The target was the HTH-type transcriptional repressor CarH from Myxococcus xanthus.

Target sequence: MAERTYRINIAAELAGVRVELIRAWERRYGVLTPRRTPAGYRAYTDRDVAVLKQLKRLTDEGVAISEAAKLLPQLMEGLEAEVAGRGASQDARPHAETWRESMLAATQAYDQPRVSDVLDEVLAALPPLKAFDEVLAPLLCDVGERWESGTLTVAQEHLVSQMVRARLVSLLHAAPLGRHRHGVLACFPEEEHEMGLLGAALRLRHLGVRVTLLGQRVPAEDLGRAVLALRPDFVGLSTVASRSAEDFEDTLTRLRQALPRGLPVWVGGAAARSHQAVCERLAVHVFQGEEDWDRLAGT

Starting nanobody (VHH), numbered sequentially along the chain: QLQLVESGGGLVQPGGSLRLSCAASGFDFSHYAMSWVRQPHGKGLEYIADISHDSGKTYYSDSVKGRFTISRDNAKNTLYLQMNSLKPEDTAMYYCARDKYYWRRGGMDHKGQGTQVTVSS

Here is the predicted structure of the unmutated complex.
């Protein structure tokens, strides 16, 4: 009996799952075994689409794909066979530390293809925000610390940072555009560490905020000009590098003076947390944690 | 269920010392950076200190640097704050927090219910 089938791009559209993710789920977790047409294309049935929809739903709810795959047989009971064996295809769940260790080892060996493979695995297994929070950001912190201590070279640090940046930019392009509140995000002048800013942009986009990302090394005068043209609801600033209280205050004073006094200004990163009194004197909000995302997003 | 339970607060005279503890459960403590934050009455939260998952890096706010020491014992799932040379300005509710890498570093995603520290004559 011939059943309706779809090529992977249509199955992806129907299920709301990226094509790359479908391929990774098939390869690594064995949740689907689609037939191939005589022309060699994968053919997905309505049942396969239903499987993808269930996996999408569970992963959107924060369930790791390996856990979702274990639940899948029970959820699909009315459509297909009983629970498959609980062993080989459903057992292993990558831990964030394991992925970070693999990428670090690959970075030390200058093994760019291996770093790429592990990054793809992480992004297939976790929702974007979880991937950033639990794997990518801690990895970048660890790599930075090893570079500072001399256990990694600048070239090794750059290798992994460039690859992570490329993935984050792709995630930003795929994120919802946002239709309420407008935030302008920039790093402090002379700040080179933009990954925290990209992570903040991704999170705000997922909270429905429209984000204009100006990136690193934006002079205060240029930020002021951009804000006057864009008329955002807030400005978010990132500063990670260690700074003296004097240097931090001088820089933040120039930034505050370049911006309208009534405009909410937020600053995040380790330097801001270390110099909270300076921020308070200049009427700048210090990002403290998870509760602040809702305040920024107006939700 | 993720829980952070602070203890060790109390009343102490200026110049005195206290050691705060935080018992963590419901998550893999050894994989997270942890921090202490405080809230003086009627004021917002103030960051105090944080410590990396392996104790390799610690950071302090200017207001406590040199007087407070953050530490952790991953085998016991416990975070500590040793507070020396206490001042009346240190009076606040003290919270243990699990730290996330927002903005690449820093930012709590969960905090406990807190323990009160009161410094007065």

All structures, and all judgments of whether binding rose, fell or held, were computed rather than measured.

Round 1 introduced D109H at the binder's Asp109, which only grazed target Glu290. The predicted effect on binding was severely detrimental. The variant could not be placed on CarH with confidence, and the marginal contact of the aspartate did not explain so large a loss. The starting sequence remained the working design.

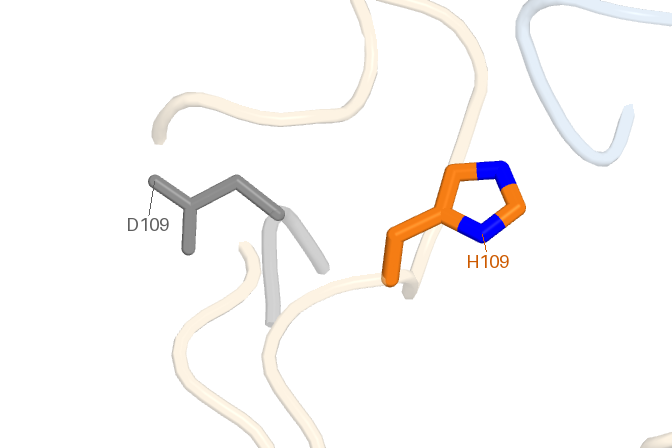
D109H, with the old binder laid onto the new pose, the old side chain gray and the new one orange; no target residue (blue in close-ups) is near enough to be drawn. In every panel, a dashed line is a polar contact in that particular model; the text follows the consensus of the predictions, so the two can differ.

Round 2 tested H31D. The binder's His31 lay against target Glu97 and hydrogen-bonded to it. With this substitution, recognition of the target was expected to continue essentially unaltered. Asp31 formed a salt bridge with target Arg7 and touched Tyr41, but sat near the like charge of Glu97. Elsewhere, binder Ser25 and Gly26 gained hydrogen bonds to target Glu20, while binder Lys57 and Trp103 lost some packing. These gains and losses may have cancelled out, and the substitution was not kept.

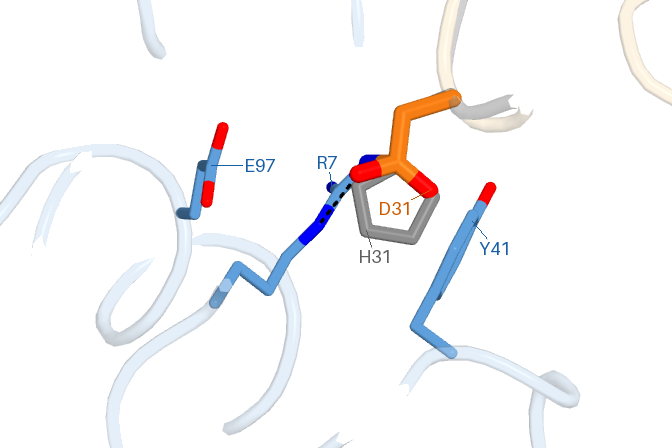
H31D, with the old binder laid onto the new pose, and target Arg7, Tyr41 and Glu97.

In round 3, H31Q replaced the same histidine beside target Glu97. The model indicated about the same binding as for the working design. Gln31 still rested against Glu97 but directed its hydrogen bond to target Arg100. The backbone of binder Leu45 gained a hydrogen bond to target Gln276, and binder Trp103 lost contact with target Leu197. One polar contact had apparently been traded for another of similar value, and His31 stayed.

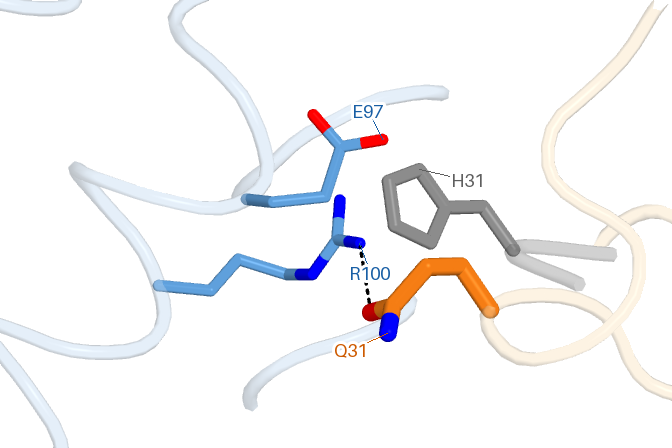
H31Q with target Glu97 and Arg100.

Round 4 applied H31N, again removing the histidine that bonded to target Glu97. All told, this variant was predicted to bind more strongly, and it became the working design. Asn31 hydrogen-bonded to target Arg100 and no longer leaned on Glu97. Because glutamine had reached the same arginine without benefit, that bond alone did not account for the gain. The shorter amide may have made it with better geometry or less loss of flexibility.

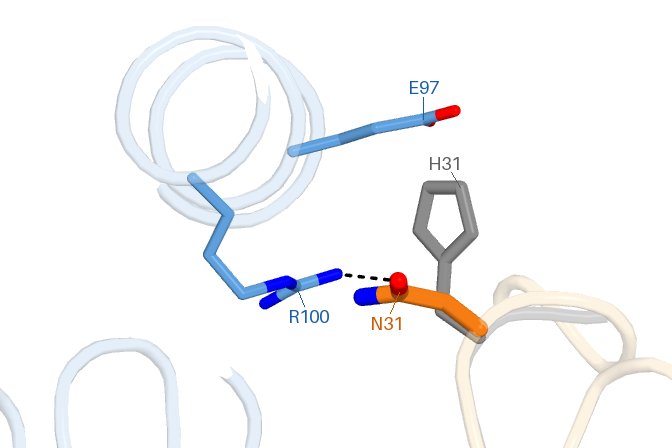
H31N with target Glu97 and Arg100.

Round 5 examined R104W. The binder's Arg104 donated a hydrogen bond to the backbone of target Leu140 and lay against Leu140, His193 and Val240. With R104W, the modelled hold on the target loosened drastically, and the substitution was discarded. No reliable binding pose emerged. The broad, rigid indole may have been too bulky for a space that a flexible arginine could thread into.

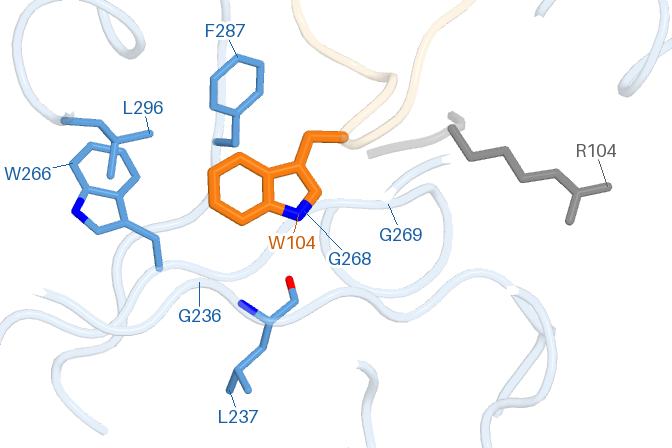
R104W, with the old binder laid onto the new pose, and target Gly236, Leu237, Trp266, Gly268, Gly269, Phe287 and Leu296.

Round 6 tried R104T at the same arginine, which reached target Leu140, His193 and Val240. The computed effect on binding was detrimental, and Arg104 was retained. Thr104 touched target Val240 and Gly269 and hydrogen-bonded to the backbone of Gly269 and Ala270, but did not reach Leu140. The salt bridges from binder Asp50 and Asp99 to target Arg273 also disappeared. Threonine was probably too short to fill the site, and its new bonds seemed insufficient compensation.

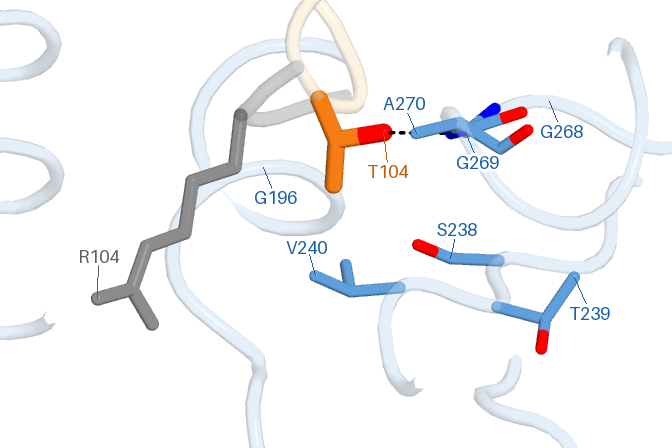
R104T with target Gly196, Ser238, Thr239, Val240, Gly268, Gly269 and Ala270.

Round 7 introduced M108R. The binder's Met108 formed main-chain hydrogen bonds with the main chain of target Gln288 and Glu290. Were this substitution made, recognition of the target was expected to deteriorate sharply, so it was set aside. The variant had no dependable placement on CarH. Arginine offers the same backbone groups as methionine, which suggested that the side chain mattered indirectly, perhaps by shaping the binder's loop.

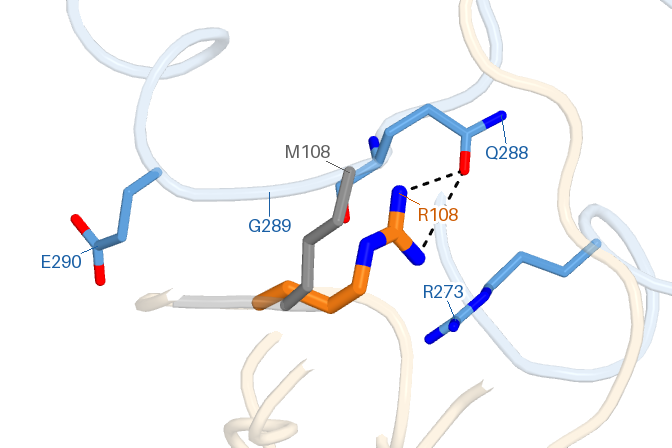
M108R with target Arg273, Gln288, Gly289 and Glu290.

In round 8, M108L put a different hydrophobic residue in place of the methionine whose backbone paired with target Gln288 and Glu290. The model reported greatly impaired binding, and Met108 stayed. Again the pose was uncertain, so hydrophobicity alone appeared insufficient here. The loop might have depended on the unbranched, flexible shape of methionine, although the contacts themselves offered no explanation.

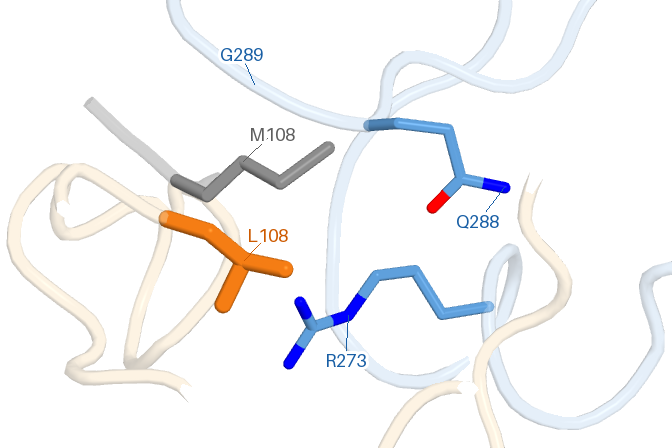
M108L with target Arg273, Gln288 and Gly289.

Round 9 tested R104Y, replacing the arginine that bonded to the backbone of target Leu140 and touched His193 and Val240. Overall, the variant was predicted to bind more strongly, and R104Y joined H31N in the working design. Tyr104 hydrogen-bonded to the backbone of target Leu140 and Cys141 and nestled against both, as well as Val240. Tyrosine plausibly combined the reach that threonine lacked with a ring narrower than that of tryptophan, while its hydroxyl took over the donor role of arginine.

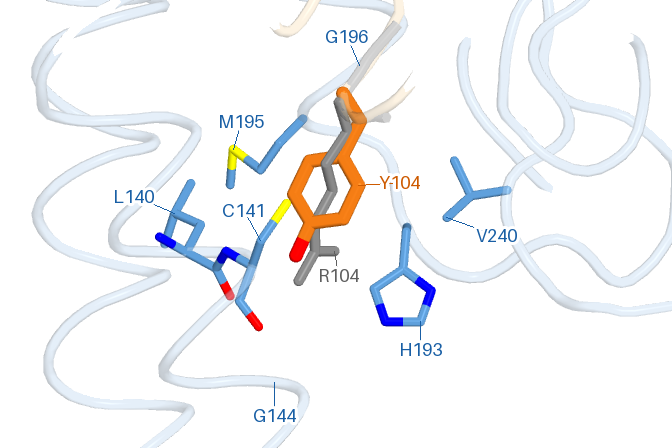
R104Y with target Leu140, Cys141, Gly144, His193, Met195, Gly196 and Val240.

Round 10 examined Y102E. The binder's Tyr102 lay among target Arg203, Phe287, Glu290 and Trp293 and hydrogen-bonded to Glu290. With Y102E, the binder's predicted grip slackened greatly, and the substitution was dropped. Glu102 formed a salt bridge with Arg203 and still touched Trp293, but lost Phe287 and Glu290 and came near the negative charge of target Asp133. Binder Tyr104 also lost its packing against target Leu140 and Cys141. The new ion pair presumably could not offset the missing aromatic surface and the added repulsion.

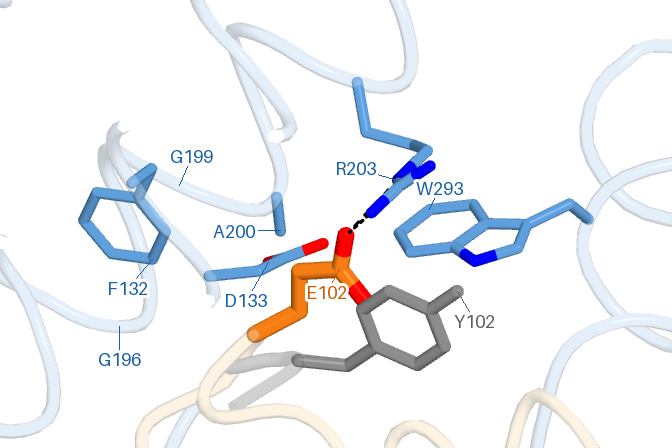
Y102E with target Phe132, Asp133, Gly196, Gly199, Ala200, Arg203 and Trp293.

Round 11 applied Y101Q to the binder's Tyr101, which covered target Ala137, Pro138 and Cys141. The modelled effect on binding was strongly unfavorable, and Tyr101 was kept. Gln101 contacted Ala137 and Cys141 but not Pro138. Farther away, binder Asp50 lost its salt bridge to target Arg273, and binder Trp103 parted from target Leu237 and Trp293. This largely nonpolar helical patch likely suited an aromatic ring better than a flexible amide, and the ring may also have steadied its neighbors in the loop.

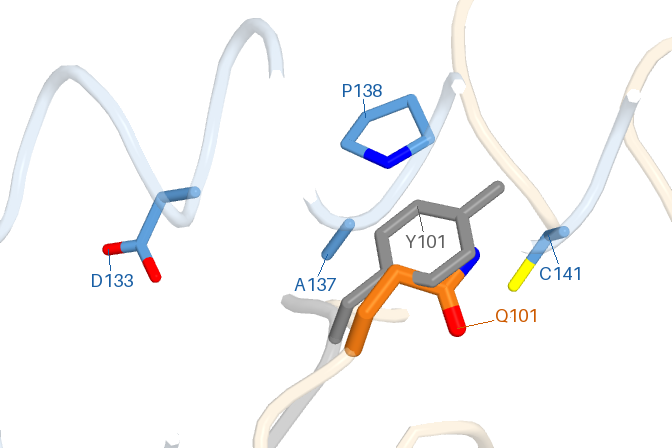
Y101Q with target Asp133, Ala137, Pro138 and Cys141.

Round 12 introduced D54K at the binder's Asp54, which sat close to target Asp142 and Glu145. With this substitution, recognition of the target was expected to improve greatly, and it was carried into the working design. Lys54 formed a salt bridge with target Glu97 and rested against Asp142. Nearby, binder Ser55 gained a hydrogen bond to target Glu145, and binder His53 met target Pro138. Reversing the charge probably replaced repulsion with attraction along this acidic surface, allowing the adjacent residues to settle onto it.

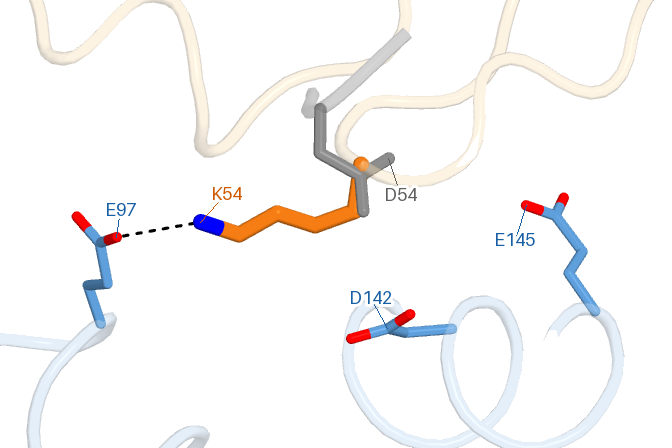
D54K with target Glu97, Asp142 and Glu145.

Round 13 tested G107D. The binder's Gly107 made only glancing contact with target Arg273, Phe287, Gln288 and Gly289. The model pointed to impaired binding, and the glycine was retained. Asp107 formed a salt bridge with target Arg203, touched Phe287 and Trp293 and hydrogen-bonded to Trp293, but lay near the like-charged Glu290. Binder Asp28, Asn31 and Tyr32 gained contacts with target Arg93, whereas binder Lys54 left target Asp142 and binder Ser55 lost its bond to target Glu145. Accommodating a carboxylate where there had been no side chain may have shifted the binder at a net cost.

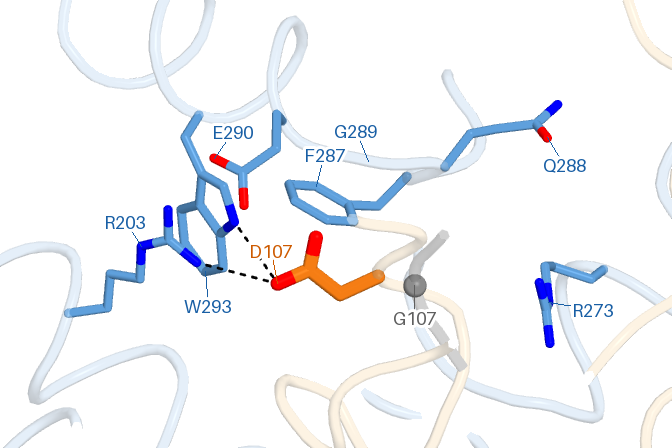
G107D with target Arg203, Arg273, Phe287, Gln288, Gly289, Glu290 and Trp293.

Round 14 examined Y59I at the binder's Tyr59, which leaned on target Ala270. On balance, the variant was predicted to bind about as well as the working design, and it was not adopted. Ile59 preserved the Ala270 contact, suggesting that either an aliphatic or an aromatic side chain could cover this small residue. Binder Lys54 gained a salt bridge to target Glu101, binder Asn31 traded packing against target Arg100 for contact with Glu97, and binder Arg105 no longer lay against Ala270.

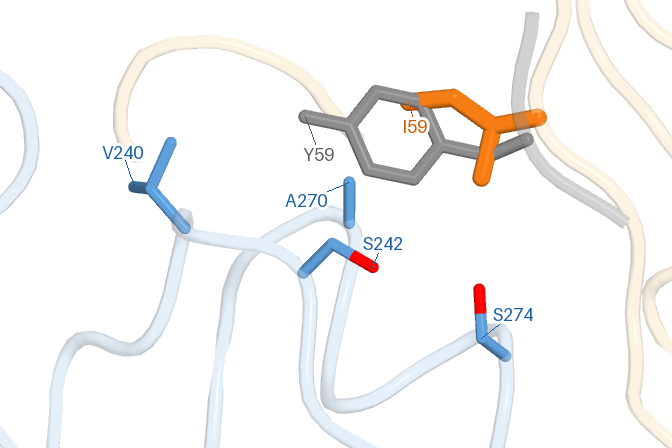
Y59I with target Val240, Ser242, Ala270 and Ser274.

The best design of the series was H31N/D54K/R104Y. It was predicted to bind far better than the starting nanobody, and its interface was modelled with confidence.

Final sequence: QLQLVESGGGLVQPGGSLRLSCAASGFDFSNYAMSWVRQPHGKGLEYIADISHKSGKTYYSDSVKGRFTISRDNAKNTLYLQMNSLKPEDTAMYYCARDKYYWYRGGMDHKGQGTQVTVSS

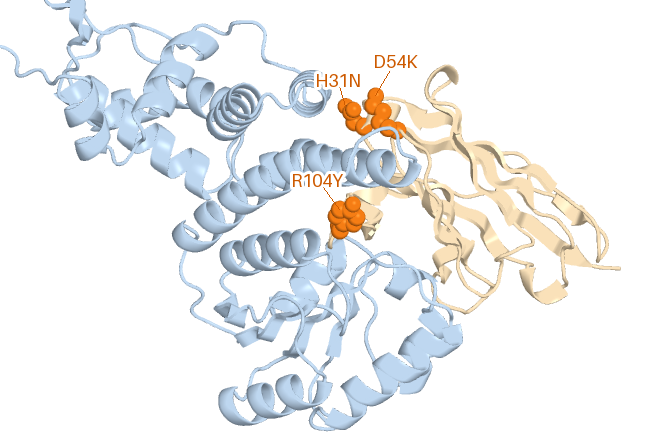
The whole final complex, with the target pale blue, the binder pale orange and the side chains changed by H31N/D54K/R104Y as orange spheres.

Taken together, the predictions favored a binder built around aromatic residues at positions 101 to 104. Tyr101 covered the target's Ala137, Pro138 and Cys141, and Tyr102 lay against its Arg203, Phe287, Glu290 and Trp293. Binder Trp103, which was never varied, contacted a patch that included target Ala200, Leu237 and Phe287. Position 104 did best with tyrosine, which in the final model retained its packing against target Leu140, Cys141 and Val240, though not its earlier hydrogen bonds. Later in the same loop, the models preferred glycine at 107 and methionine at 108, whose backbone paired with that of the target.

Around this core, the predictions favored complementary polar groups: lysine at binder position 54 facing the acidic helices, and asparagine at 31 beside target Arg100. The final model also paired binder Asp50 and Asp99 with target Arg273, and binder Lys57, Lys100 and Arg105 with target Glu148, Asp133 and Glu145, respectively, although these positions were untested. Binder position 59 accepted tyrosine or isoleucine. The predictions disfavored acidic side chains at binder positions 54, 102 and 107, glutamine at 101, threonine or tryptophan at 104, and the replacements tried for Met108 and Asp109, whose side chains appeared to matter more than their contacts with CarH suggested.